Researcher: The surface this nanobody covers spans helices, strands and loops of an HTH hxlR-type domain-containing protein from an unclassified Brevundimonas. It mixes arginines and other polar side chains with a nonpolar patch of valines and prolines.

The target sequence is: MDTASHHHFHPVDRRVQAGECVVDAALDLIGGKWKGMIVYQLLSAESLRFNALKRHVGDITQRMLTKQLRELEDAGLVSRTVYAEVPPRVEYRLTQAGRGLAPVVAALRDWGETHLRLRATEDAT

The starting nanobody is: EVQLVESGGGLVQAGGSLRLSCVASGIDVDLEHMAWYRQPPGNERDWVATIIREETFYADSVKGRFTVSRDNAKNTLYLQMNSLEPEDTATYYCWDDFLEIWGQGTLVTVSS

This is the structural model for those sequences.
Amino acid sequence: MDTASHHHFHPVDRRVQAGECVVDAALDLIGGKWKGMIVYQLLSAESLRFNALKRHVGDITQRMLTKQLRELEDAGLVSRTVYAEVPPRVEYRLTQAGRGLAPVVAALRDWGETHLRLRATEDAT
Amino acid sequence: EVQLVESGGGLVQAGGSLRLSCVASGIDVDLEHMAWYRQPPGNERDWVATIIREETFYADSVKGRFTVSRDNAKNTLYLQMNSLEPEDTATYYCWDDFLEIWGQGTLVTVSS
Repeated sequence: MDTASHHHFHPVDRRVQAGECVVDAALDLIGGKWKGMIVYQLLSAESLRFNALKRHVGDITQRMLTKQLRELEDAGLVSRTVYAEVPPRVEYRLTQAGRGLAPVVAALRDWGETHLRLRATEDAT
Repeated sequence: EVQLVESGGGLVQAGGSLRLSCVASGIDVDLEHMAWYRQPPGNERDWVATIIREETFYADSVKGRFTVSRDNAKNTLYLQMNSLEPEDTATYYCWDDFLEIWGQGTLVTVSS
């Protein structure tokens, strides 16, 4: 049983229900310059505060990271938790659906190590 | 350049009100996790209030008297302080939790 962390229909869900290719839909969810790296960093840690995530992702602005995180939340891949401490604390983590991307990220990394790193080394000669 | 500039502090009688402003520059409309802290004379900074998206949180000592809000069009964070007490005397600082930066502070003195 698929129990998504948010009981609402994401636009991508509607597109797949209408017959769009699931690979195209998945790429739209995690595509772009930043989302793959954000997912990668959150796979490496159980949860991260915004500032820590920004440092790990690197050269990203606060505005862009906020936008990316909201889009990943809306896609059901990232969850945001507000801990009612004094003062309150906010952390981000992957949902169960987001953690399901671990083998995808591993395959991309393995492919890149074989096909991109070797090529870049040869070009640097 | 990122800057937080507080204003609106001053001298006020006990029971009075003040509204503090924190104008942000170099950070656009995403003031998602902002807070107010205060440093009473000779003491450490204490948390006062936090705004996270649409939610607000307050230290017990200020609940019901202080209200944090923001105006995204003006890129400004506010602290409305009512029913002021001499114990509220402090330098008030704006804080961006995402970037971990402080403003320069604005002094509030509440006389009895």

Modeller: The structures are computed, and every effect on binding comes from a calculated assessment of the interface rather than a measurement. Numbering runs sequentially along each chain, with no antibody scheme. Each mutant is built on and compared with the current lead, initially the starting nanobody.

Researcher: What does D30N+T50Y do?

Modeller: It is predicted to weaken binding greatly. In the lead, D30 in CDR1 makes a backbone hydrogen bond to target Q62, and T50 in CDR2 rests against target P88. The mutant cannot be placed reliably, so crowding of that proline by tyrosine is only a guess.

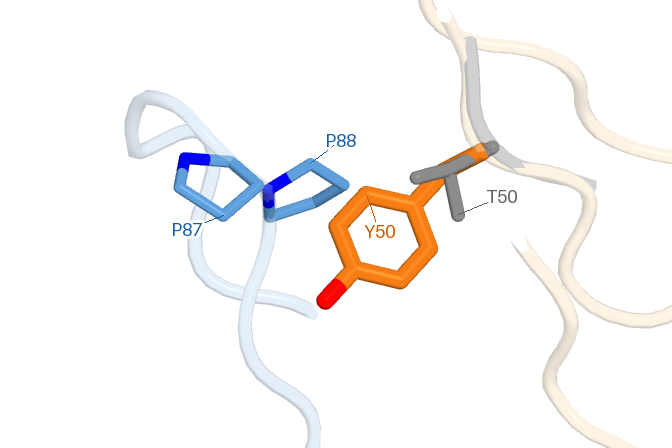
T50Y is overlaid on the earlier pose near target P87 and P88, with the old side chain gray, the new one orange and target residues blue. Each close-up shows one of several predicted models, with close polar atoms joined by dashes; the text follows the consensus of the predictions, so the two can differ.

Researcher: And V29L+F98W?

Modeller: Weaker binding is predicted. Either residue at 29 only grazes target R63. In CDR3, W98 keeps the phenylalanine's contacts with target F50 and Q62, adding T66 and a backbone hydrogen bond to N51. However, binder D28 and H33 lose their packing against target R63 and V90, so the larger ring may come at CDR1's expense.

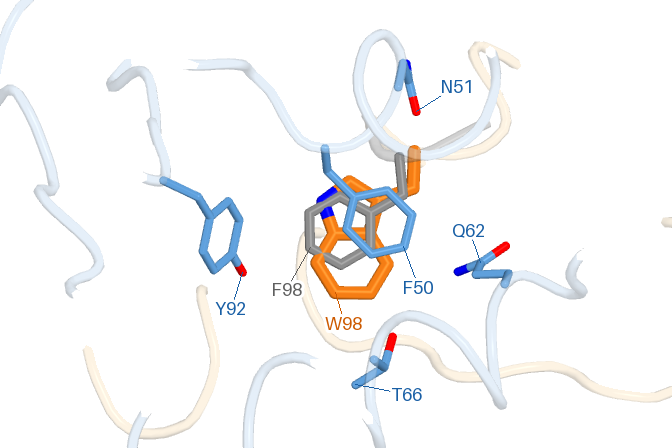
F98W is shown with target F50, N51, Q62, T66 and Y92.

Researcher: How does D28G+T50S fare?

Modeller: This pair is predicted to strengthen binding and becomes the current lead. G28 trades a salt bridge with target R63 for a hydrogen bond between their backbones. Binder V29 gains a backbone bond to R63 too, and D30 engages target Q62 more fully, so glycine's flexibility may help CDR1 settle. S50 still touches target P88, though binder F57 leaves target V82.

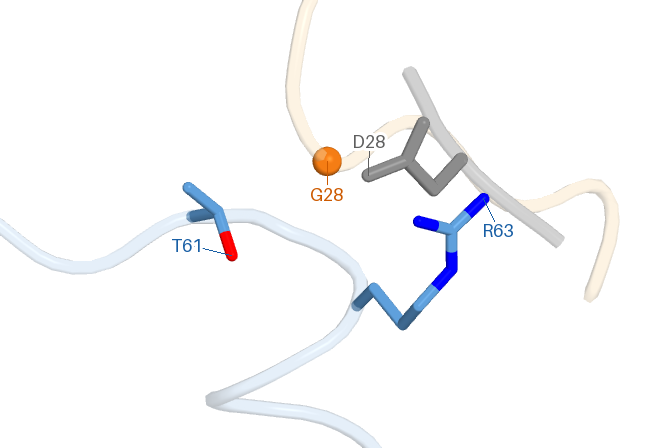
D28G is shown near target T61 and R63, with the old binder overlaid on the new pose.

Researcher: What about F98Y+L99Y?

Modeller: Binding is predicted to weaken sharply. The tyrosines keep the old target partners, F50 and Q62 for Y98, and K54 and Q62 for Y99. Binder H33 loses target V90, and binder D96 its hydrogen bond to Q62, but the contacts do not fully explain so large a drop.

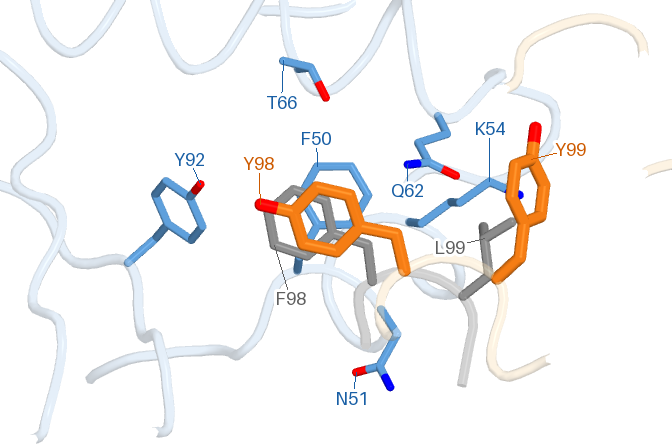
F98Y+L99Y is shown with target F50, N51, K54, Q62, T66 and Y92.

Researcher: What happens with G28E+D30L+L99Y?

Modeller: These changes are predicted to weaken binding. E28 restores the salt bridge to target R63, but the backbone bonds from binder positions 28 and 29 disappear. L30 touches target T66 without the aspartate's hydrogen bonds to Q62 and T66, and Y99 loses target K54. The salt bridge seems a poor exchange for that network.

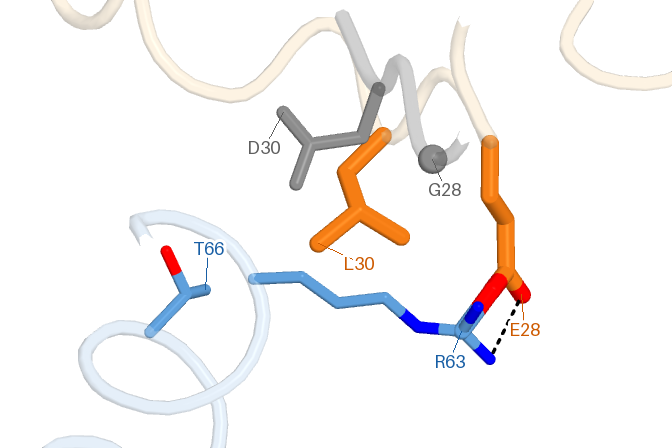
G28E+D30L is shown near target R63 and T66, with the old binder overlaid on the new pose.

Researcher: And V29A+E32D+F98D?

Modeller: Stronger binding is predicted, making this the current lead. A29 keeps the backbone bond to target R63, and D32 still touches T66 and pairs with R70. D98 gives up target Q62 but stays against F50 and bonds backbone to backbone with N51. A smaller residue may suit that approach, though all three changes share the credit. Binder D30 loses hydrogen bonds along the way.

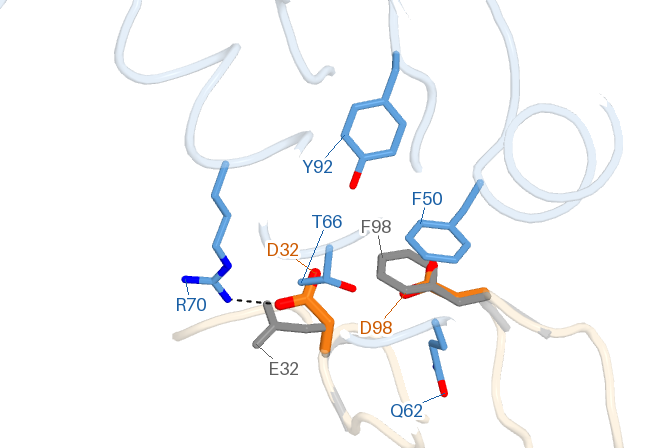
E32D+F98D is shown with target F50, Q62, T66, R70 and Y92.

Researcher: What does A29Y+D30H give?

Modeller: It is predicted to weaken binding. Y29 adds contact with target Q62, but H30 lies against only R63, where aspartate also lay against Q62 and T66. Both positions keep their backbone bonds, yet binder D32 loses T66 and D96 loses its bond to Q62. The rings may disturb the fit along this helix.

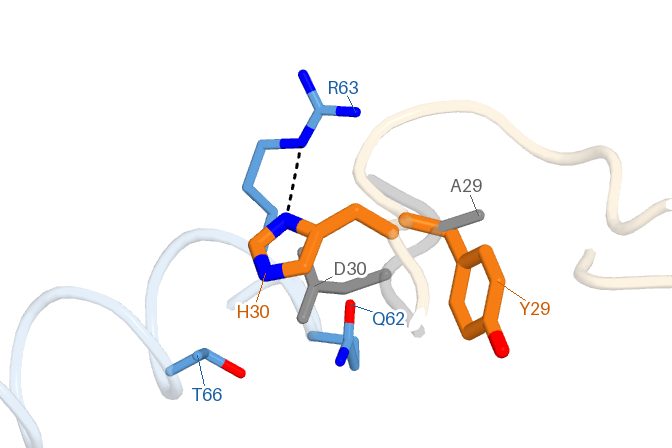
A29Y+D30H is shown with target Q62, R63 and T66.

Researcher: How about D96I+D98G?

Modeller: The prediction is weaker binding. Isoleucine's side chain cannot replace the hydrogen bond from D96 to target Q62. G98 retains a backbone bond to target N51 but has no side chain to lay against F50. Binder G28 and D30 also lose backbone bonds, suggesting that the disturbance reaches CDR1.

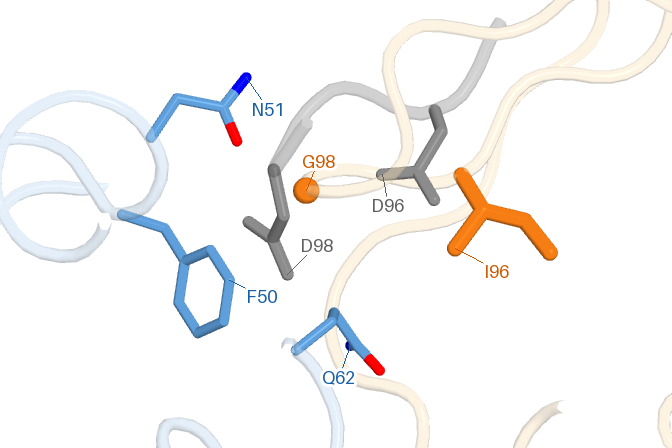
D96I+D98G is shown with target F50, N51 and Q62.

Researcher: And G28D+D98Y?

Modeller: Binding is predicted to weaken greatly. D28 touches target T61 instead of bonding with the R63 backbone. Y98 lies against target F50 and Q62 but gives up the N51 backbone bond. Losing main-chain pairing in both loops plausibly outweighs the hydrogen bonds gained elsewhere.

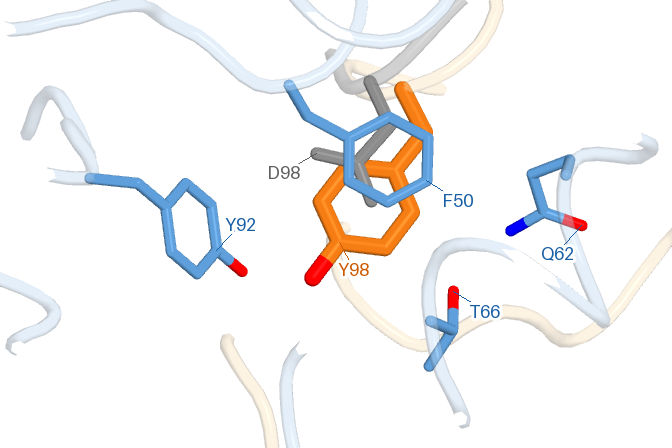
D98Y is shown with target F50, Q62, T66 and Y92.

Researcher: What comes of A29W+S50W?

Modeller: Much weaker binding is predicted. W29 loses the backbone bond to target R63 and merely brushes that helix. W50 reaches target P87 as well as P88, but binder F57 loses its own contact with P88. The extra bulk may displace neighbours rather than fill empty space.

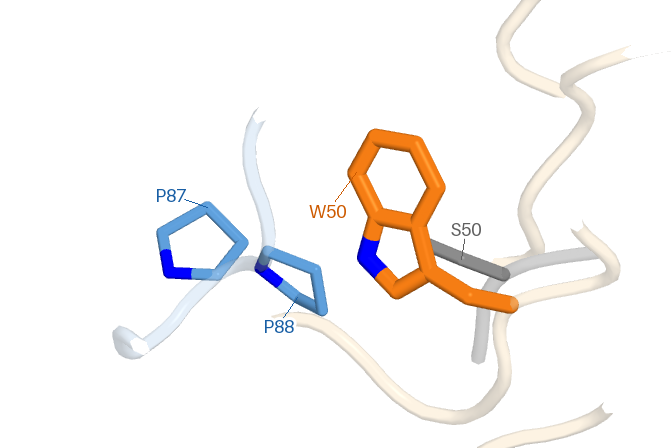
S50W is shown with target P87 and P88.

Researcher: What about D30S+L99N+E100G?

Modeller: This mutant is predicted to weaken binding severely. S30 holds target Q62 but no longer reaches R63 or T66. N99 gains a hydrogen bond to Q62 while losing target K54. G100 gives up a salt bridge to target R49 and contact with N51, and binder D98 loses its backbone pairing with N51. Removing two acids probably suits this basic surface poorly.

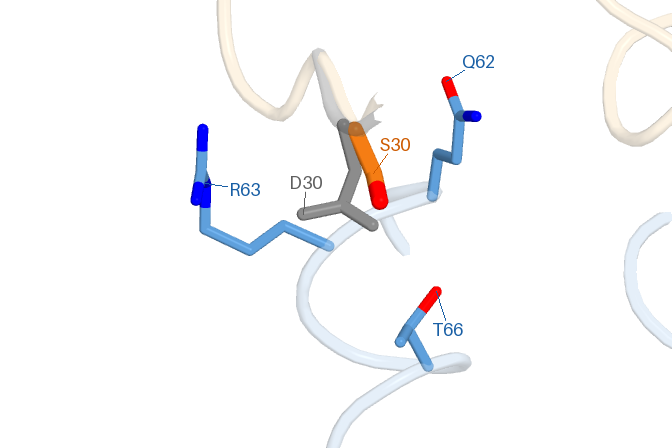
D30S is shown with target Q62, R63 and T66.

Researcher: And D30E+L99E?

Modeller: Predicted binding is essentially unchanged, so the current lead stays. E30 keeps the aspartate's contacts and adds a salt bridge to target R63, while E99 forms one with target K54, which leucine simply touched. Binder E100 loses its bridge to target R49. Charge pairs may gain little here because forming them costs interactions with water.

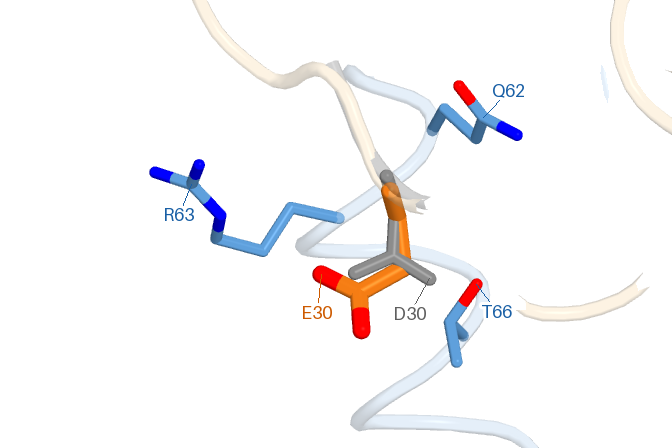
D30E is shown with target Q62, R63 and T66.

Researcher: How does R53I+D98W fare?

Modeller: It is predicted to weaken binding greatly. The lead's R53, in CDR2, forms a salt bridge with target E73 and lies against R70 and R80 despite their like charge. Isoleucine cannot make that bridge, and tryptophan puts bulk back beside target F50. With no dependable placement for the mutant, the cause stays uncertain.

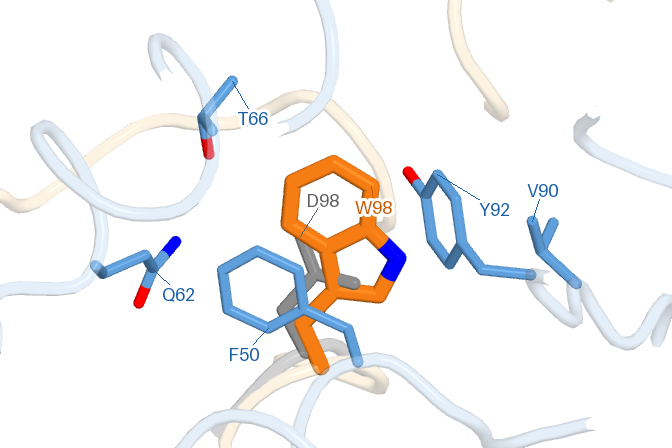
D98W is shown with target F50, Q62, T66, V90 and Y92.

Researcher: What does R53Y+D96E do?

Modeller: Far weaker binding is predicted. Y53 hydrogen bonds to target E73 and R80 but lacks the salt bridge and the R70 contact. E96 keeps its charge yet loses target Q62, suggesting that length matters there. Binder D98 also loses its backbone pairing with target N51.

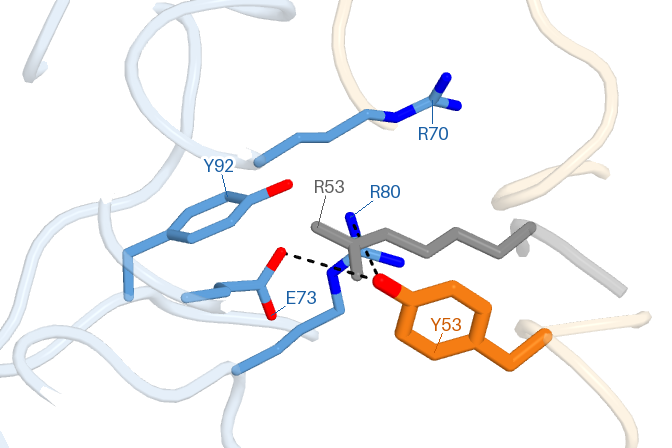
R53Y is shown with target R70, E73, R80 and Y92.

Researcher: And H33N+D98N?

Modeller: Together they are predicted to strengthen binding, and the mutant becomes the current lead. N33 only skims target V90, where histidine sat against it, while N98 preserves the contacts with target F50 and N51. The benefit may be indirect: binder D30 regains hydrogen bonds to target Q62 and T66, and binder D97 adds a backbone bond to target R49.

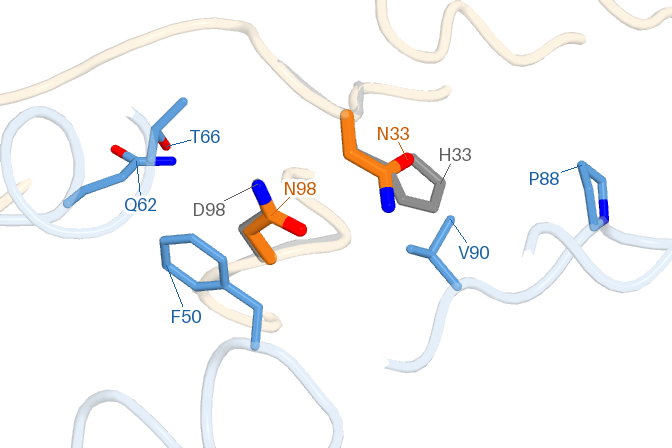
H33N+D98N is shown with target F50, Q62, T66, P88 and V90.

Researcher: What happens with A29F+D30Q?

Modeller: Binding is predicted to weaken. F29 exchanges the backbone bond to target R63 for contact with Q62. Q30 touches more of that helix, but of the aspartate's hydrogen bonds it keeps only the backbone one to Q62. Added packing apparently does not repay the lost polar contacts.

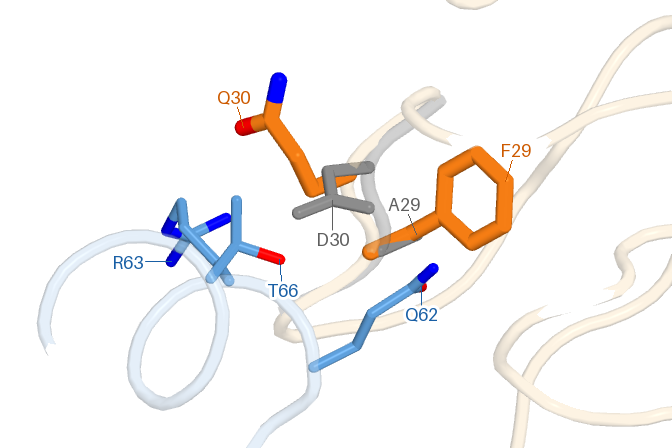
A29F+D30Q is shown with target Q62, R63 and T66.

Researcher: How about D32N+R53E+L99Y?

Modeller: These are predicted to weaken binding sharply. E53 swaps the bridge to target E73 for bridges to R70 and R80, but N32 loses target T66 and R70, and Y99 loses target N51 and K54. Binder positions 28 to 30 also shed backbone bonds. Matching charges locally may not help when the surrounding fit suffers.

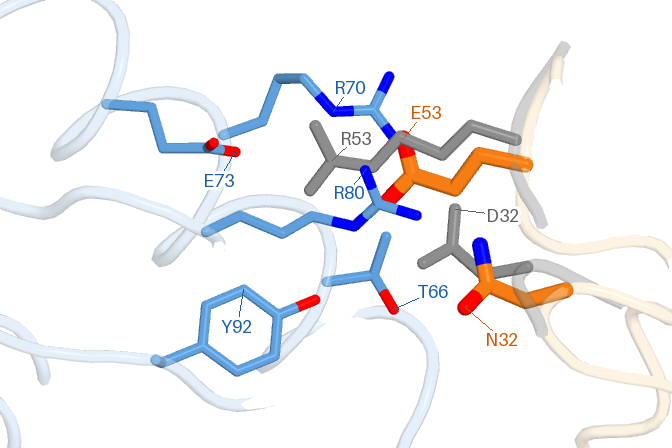
D32N+R53E is shown with target T66, R70, E73, R80 and Y92.

Researcher: Which design is best overall?

Modeller: The one carrying D28G+V29A+E32D+H33N+T50S+F98N. Its interface is modelled confidently, and it is predicted to bind far more strongly than the starting nanobody.

Its sequence is: EVQLVESGGGLVQAGGSLRLSCVASGIGADLDNMAWYRQPPGNERDWVASIIREETFYADSVKGRFTVSRDNAKNTLYLQMNSLEPEDTATYYCWDDNLEIWGQGTLVTVSS

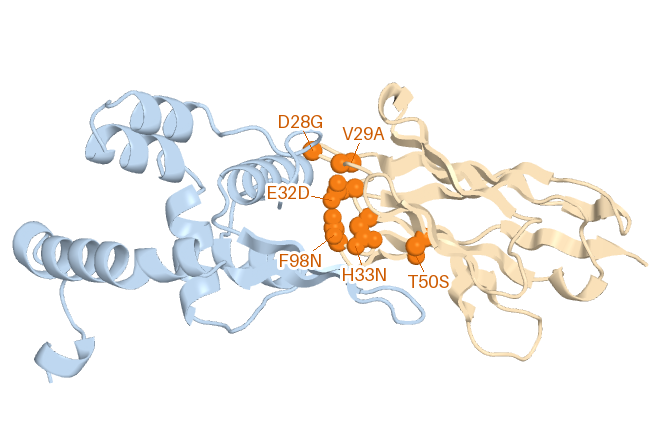
The final complex is shown with the target pale blue, the binder pale orange and side chains that differ from the start as orange spheres.

Researcher: What does this target want from a binder?

Modeller: Every mutant combines changes, so preferences at single positions are inferences. In CDR1, the predictions favor small residues, G28 and A29, making backbone bonds to target R63. Beside them they favor acids, with D30 bonding to target Q62 and T66, and D32 pairing with target R70.

The target's nonpolar patch of V82, V86, P87, P88 and V90 is covered by the binder's framework W47 and CDR2 residues I52, F57 and a small S50. Arginine is favored at binder position 53, bridging to target E73 despite the arginines nearby.

In CDR3, the predictions favor a short acid at 96 for target Q62, and acids at 97 and 100 for target R49. Position 98 suits a compact polar residue that touches target F50 and pairs with the N51 backbone. Leucine at 99 covers target K54 and Q62, though glutamate appears tolerable.

They disfavor mutants that put aromatic rings at binder positions 29, 50, 98 or 99, remove the acid at 30, or replace R53 or D96. Extra packing or a new salt bridge is generally not expected to strengthen binding when it costs the backbone hydrogen bonds.